# Fitting a minibinder to an F420-dependent oxidoreductase

A surface that mixes aromatic rings, aliphatic groups and charges sets a binder conflicting demands. Its nonpolar groups are favorable to bury, but its polar groups give up water at a cost that new partners must repay. The site considered here, built from strands, helices and loops, is such a surface. It belongs to a TIGR03667 family PPOX class F420-dependent oxidoreductase from the Terrabacteria group.

Target sequence: MKAAAIELTPKIERHLDNDVVIWMATVGAGRPHAVPVWFWWDGSSFLIYSIPGQKVRDIESNPKVQLHLNTDRGGDFVVRFEGEAEILRGHPLANKVPKYMAKYRERVRGYGWTPKVFAEQYHVAIRVRPTRVRS

The starting design is a helical minibinder of 94 residues.

Starting sequence: GEEAVLARAEAGLSPANQEIYRELRELVRAVIASLPDDERSRRARRNLRFLLRNGRPGDVLFLALNVLEPGDPYYPEAVRLYERHQEAEARERQ

Every structure described here is a model, and every gain, loss or lack of change is estimated by computation, not measured. Each mutant is compared with the parent sequence, meaning the best design up to that point. Mutations are always in the binder. At the outset, the binder has no reliably predicted position on the target.

## F62Y

The F62Y mutant, altered in the binder's fourth helix, underperforms in silico. Tyrosine keeps the ring of Phe62 and adds a hydroxyl, which generally needs water or a hydrogen-bond partner. Neither mutant nor parent docks with confidence, so no particular contact can be blamed.

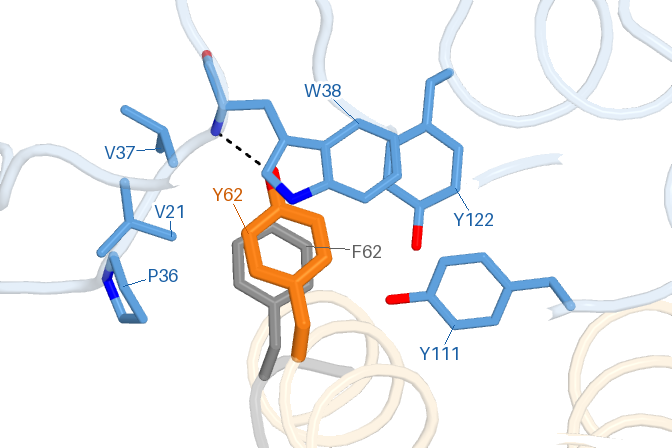
F62Y is shown with the old side chain in gray, the new one in orange and target residues, including Pro36, Trp38 and Tyr122, in blue. Here and below, any dashes link polar atoms that lie close in one sampled model; a bond that most other predictions lack is treated as absent in the text.

## L51W

L51W, in the third helix, is expected to hurt. Tryptophan offers more surface than leucine, but its broad, rigid ring system also needs more room. The binder's placement remains uncertain, leaving the cause open.

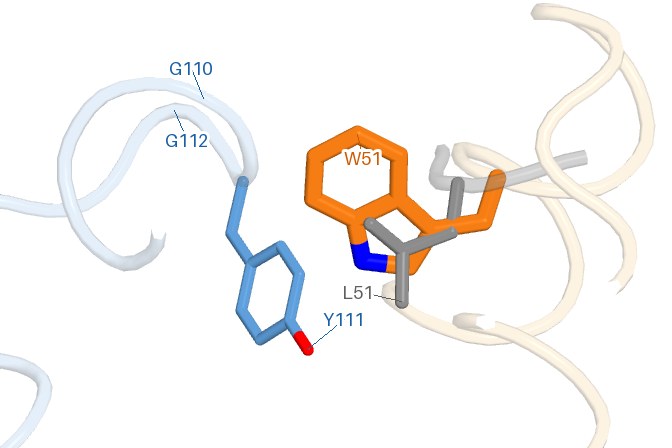
L51W is shown beside target Gly110, Tyr111 and Gly112.

## L51F

Phenylalanine at the same position, L51F, also underperforms in silico. This ring is smaller than tryptophan's and entirely nonpolar. With no dependable model of the complex, the two results suggest only that a flat aromatic group is a poor substitute for branched Leu51.

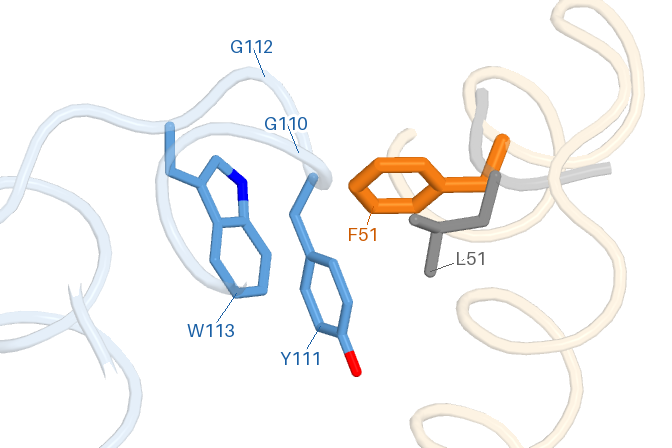
L51F is shown near the target stretch from Gly110 to Trp113.

## E69Y

The E69Y mutation, in the loop after the fourth helix, is expected to reduce affinity. It trades a negative charge for a neutral aromatic ring. Binding geometry is unresolved for both sequences, so the lost charge and the added bulk cannot be told apart as causes.

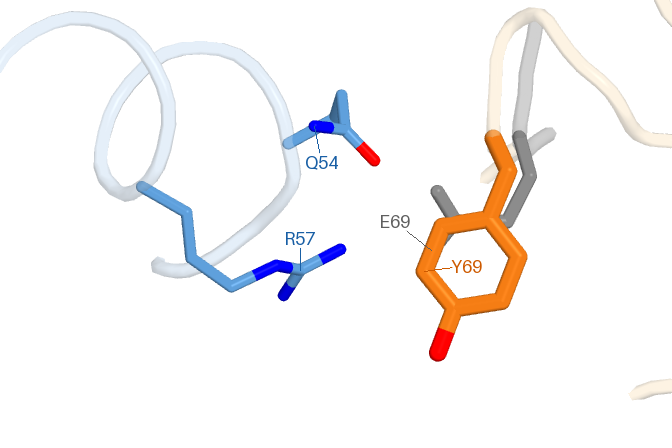
E69Y is shown with target Gln54 and Arg57.

## V67D

V67D is expected to hurt. It puts a carboxylate in place of a small hydrophobic group in the fourth helix. Aspartate is costly to bury and a poor helix former, but there is no trustworthy pose in which to examine either effect.

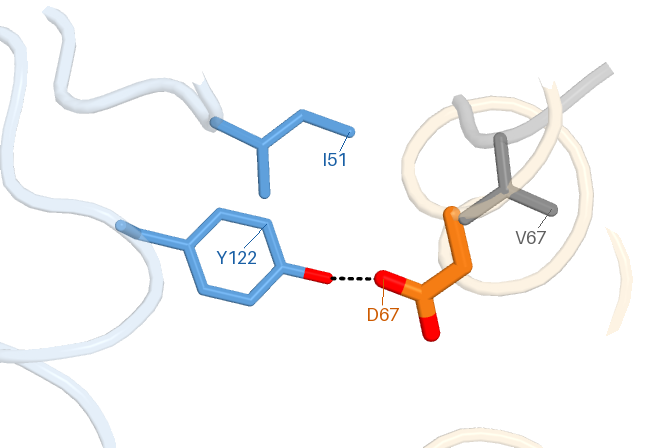
V67D is shown with target Ile51 and Tyr122.

## L65M

With L65M, also in the fourth helix, the mutant underperforms in silico. Methionine is close to leucine in size and is likewise hydrophobic, but is unbranched and more flexible. The complex is still too uncertain to show why this modest change matters.

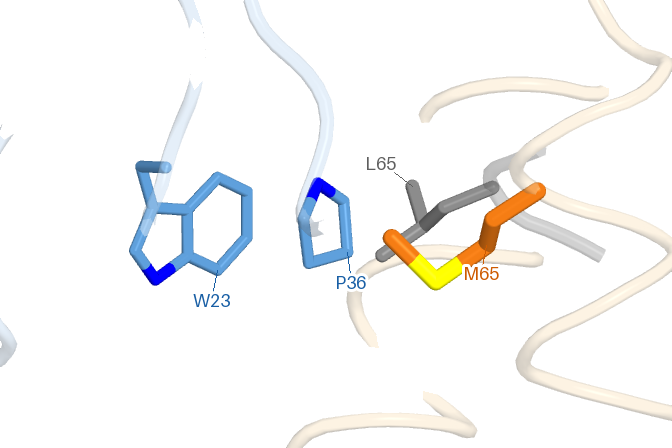
L65M is shown near target Trp23 and Pro36.

## V67K

The V67K mutation is expected to reduce affinity, and again no convincing pose emerges. Lysine suits a helix better than aspartate and carries the opposite charge. Since both fall behind valine, position 67 may prefer an uncharged, hydrophobic side chain, whether for the binder's own fold or for the interface.

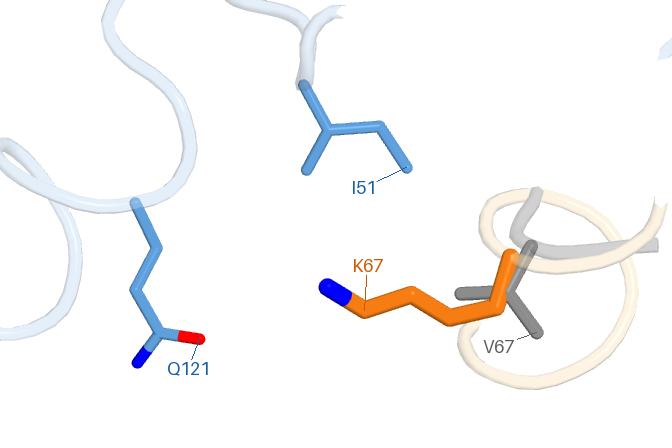
V67K is shown with target Ile51 and Gln121.

## E83H

The E83H mutant, altered in the fifth helix, outperforms its parent in silico. The binder now adopts a confident pose, in which His83 rests against Trp23 on a target strand. A largely neutral imidazole plausibly makes a better neighbor for an indole ring than a strongly hydrated glutamate does. E83H is carried forward in the parent sequence, whose contacts can now be examined.

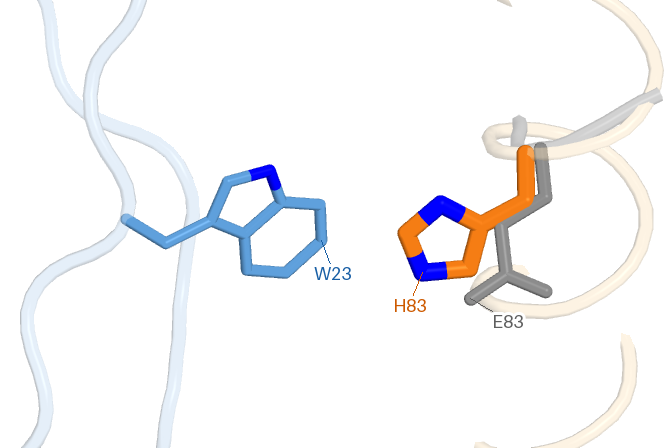
E83H is shown beside target Trp23.

## F62A

F62A is expected to reduce affinity sharply. In the parent, Phe62 lies against a hydrophobic patch formed by target Val21, Pro36, Val37 and Trp38. Alanine leaves only a methyl group in place of that large side chain, and the mutant no longer docks with confidence. The ring appears to be an anchor for the interface.

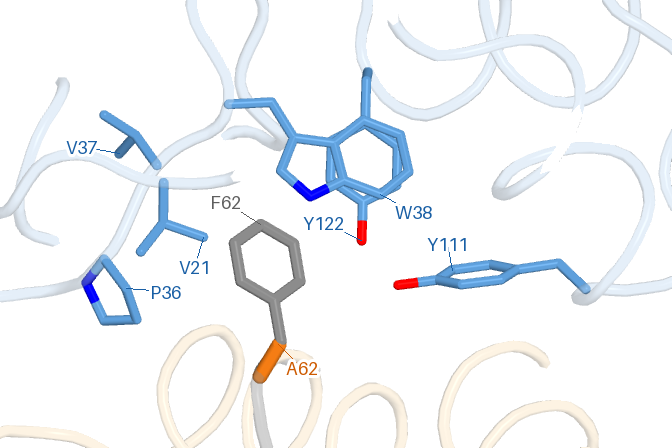
F62A is shown with the mutant laid onto the earlier design's pose, near target Val21, Pro36, Val37 and Trp38.

## L65I

The L65I mutant underperforms by a wide margin in silico. Leu65 in the parent touches target Pro36, whereas the mutant has no reliable pose. Isoleucine has the same composition as leucine but branches next to the backbone, changing its shape and making it less suited to a helix. Taken with L65M, this suggests that the position needs leucine's particular shape as well as its hydrophobicity.

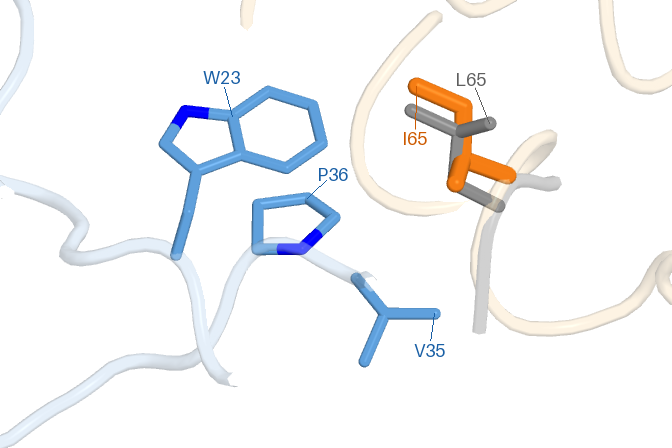
L65I is shown with target Trp23, Val35 and Pro36.

## F62Q

F62Q is expected to hurt badly. Glutamine reaches further than alanine, but it would present a polar amide to the patch around target Pro36 and Trp38 that phenylalanine covers. The predicted pose is again lost, so length alone does not seem to replace a nonpolar ring.

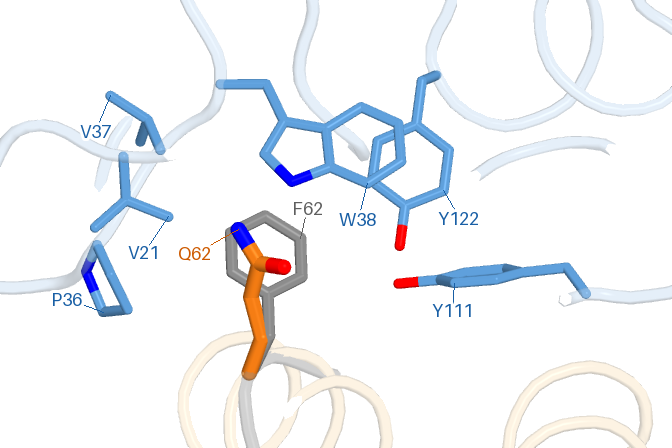
F62Q is shown with the mutant laid onto the earlier design's pose, near target Val21, Pro36, Val37 and Trp38.

## Y75W

The Y75W mutant, altered in the fifth helix, performs about as well as its parent in silico. Tyr75 forms a hydrogen bond to the backbone of target Ala34, while tryptophan instead leans on neighboring Val35. Nonpolar contact apparently makes up for the missing bond along this strand. With no clear gain, the parent sequence keeps tyrosine.

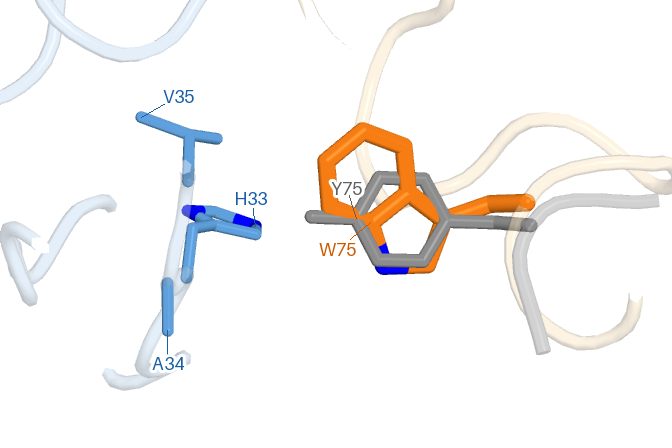
Y75W is shown along target His33, Ala34 and Val35.

## Y75T

Y75T is expected to reduce affinity. The hydrogen bond to target Ala34 disappears, and threonine makes no lasting contact with the target. It has a hydroxyl, as tyrosine does, but holds it close to the binder's backbone. The comparison with tryptophan suggests that reaching the strand matters more here than carrying a hydroxyl.

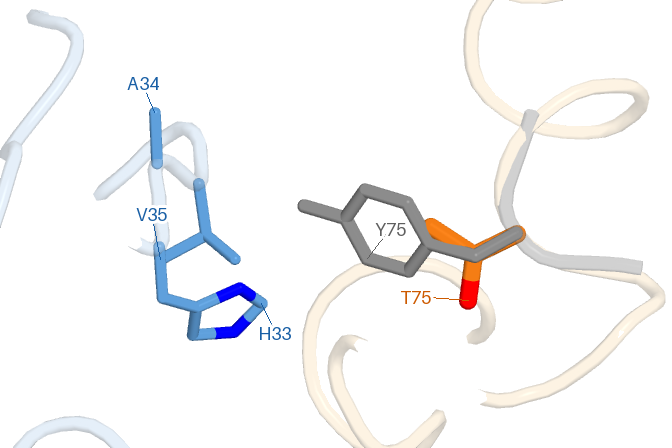
Y75T is shown along target His33, Ala34 and Val35.

## F62S

The F62S mutant underperforms severely in silico. Serine is both small and polar, ill suited to covering target Val21, Pro36, Val37 and Trp38, and the binder loses its defined placement. Together with the alanine, glutamine and tyrosine mutants, this points to a need for a large, wholly nonpolar side chain.

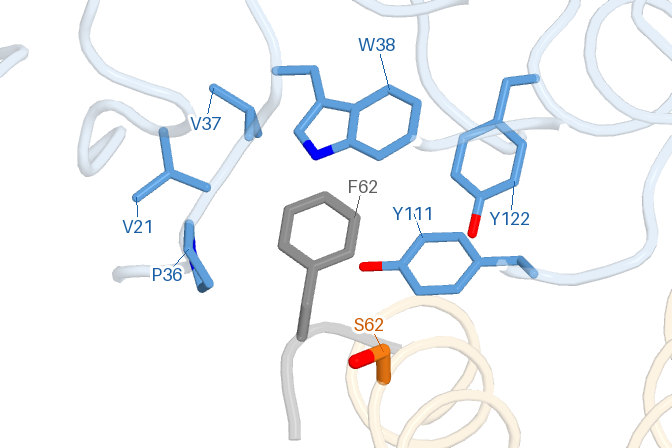
F62S is shown with target Val21, Pro36, Val37 and Trp38.

## R56I

R56I, in the loop between the third and fourth helices, is expected to hurt greatly. The parent's Arg56 touches target Gly110 and sits near the like charge of target Arg107. Removing that repulsion might seem useful, yet the mutant has no dependable pose. The contacts do not explain so large a loss; a branched, hydrophobic residue may simply suit this loop poorly.

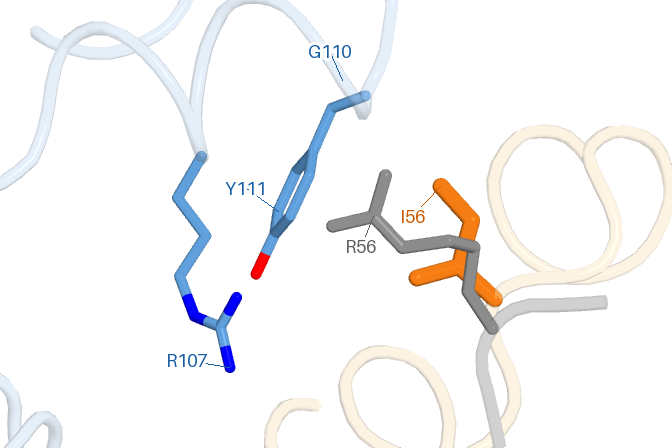
R56I is shown with target Arg107, Gly110 and Tyr111.

## L51D

The L51D mutation is expected to cause a large drop in affinity. Leu51 lies against Tyr111 on a target helix, and with aspartate the docking becomes uncertain. A carboxylate would be costly to dehydrate against that ring. Since tryptophan and phenylalanine also fall short, though in the starting design, a medium-sized aliphatic group seems the best match.

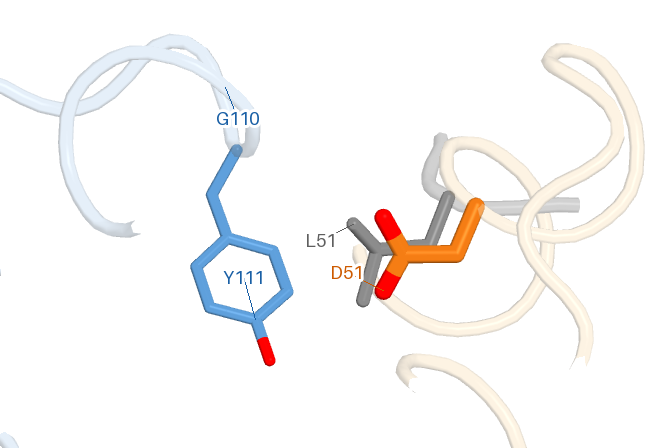
L51D is shown beside target Gly110 and Tyr111.

## N47A

The N47A mutant, altered in the third helix, far outperforms its parent in silico. Asn47 both touches target Trp113 and forms a hydrogen bond with it. Alanine gives up the bond but nestles against Tyr111 as well as Trp113. Elsewhere, binder Arg43 gains contact with target Val117, binder Phe50 with target Gly110, and binder Asn66 with target Tyr122, while binder Arg56 leaves Gly110.

These shifts suggest that the small methyl group lets the helix settle more closely against the aromatic residues, and alanine's preference for helices may contribute. A hydrogen bond can thus be worth less than the fit its side chain prevents. N47A joins E83H in the parent sequence.

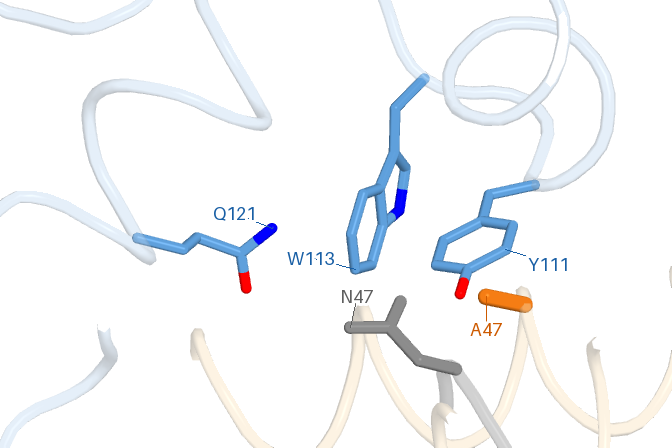
N47A is shown with target Tyr111, Trp113 and Gln121.

## R40A

R40A, earlier in the same helix, is expected to enhance affinity. The long side chain of Arg40 lies against target Pro52 and Gln121; Ala40 instead forms a hydrogen bond to Gln121 through its backbone. Binder Asn66 also gains a hydrogen bond to target Tyr122, while binder Arg43 loses its contact with target Val117. Removing the bulky, charged group probably lets the main chain approach the target more closely. The mutation is retained.

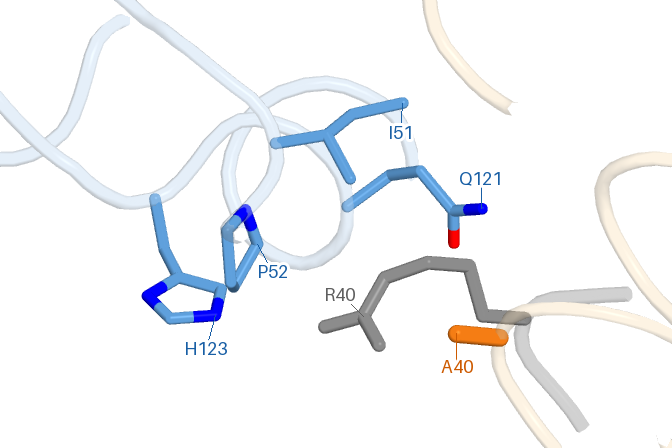
R40A is shown with target Ile51, Pro52, Gln121 and His123.

## The resulting design and the preferences of the site

The best design overall combines E83H, N47A and R40A. It far outperforms the starting sequence in silico and has a confidently predicted interface.

Final sequence: GEEAVLARAEAGLSPANQEIYRELRELVRAVIASLPDDEASRRARRALRFLLRNGRPGDVLFLALNVLEPGDPYYPEAVRLYHRHQEAEARERQ

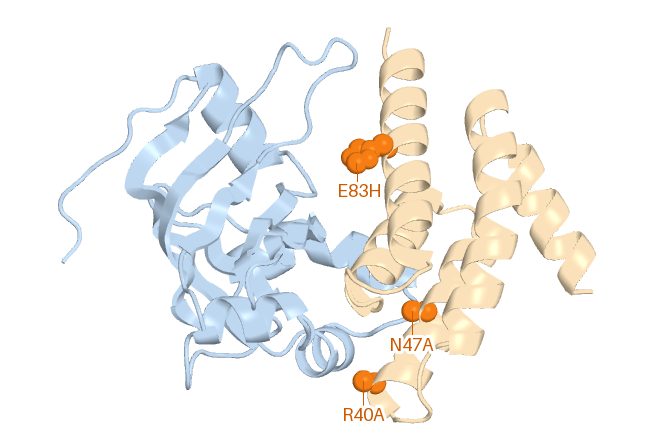
The whole final complex is shown with the target in pale blue, the binder in pale orange and the side chains that differ from the start as orange spheres.

The predictions favor a hydrophobic center with closely matched shapes. Binder position 62 calls for phenylalanine, covering target Val21, Pro36, Val37, Trp38 and Tyr122. Leucine is preferred at position 65, against target Pro36, and at position 51, against target Tyr111. Along the third helix, the models favor small residues: alanine at 47 beside target Tyr111 and Trp113, and alanine at 40, whose backbone meets target Gln121. The fifth helix does best with rings, namely histidine at 83 against target Trp23, and tyrosine or tryptophan at 75 to reach the strand bearing Ala34 and Val35.

Polar contacts surround this center in the final model. Binder Glu69 forms a salt bridge with target Arg57 and a hydrogen bond to the backbone of Gln54, consistent with the preference for glutamate over tyrosine. Binder Asp59 pairs with target Arg107, and binder Asn66 bonds to target Tyr122 and the Pro36 backbone, although no mutant tests these two positions.

The predictions argue against small or polar replacements at 62, rings or a negative charge at 51, and even conservative changes at 65. They also disfavor a charge at 67, a short side chain at 75, and isoleucine in place of Arg56, despite the like charge near that arginine.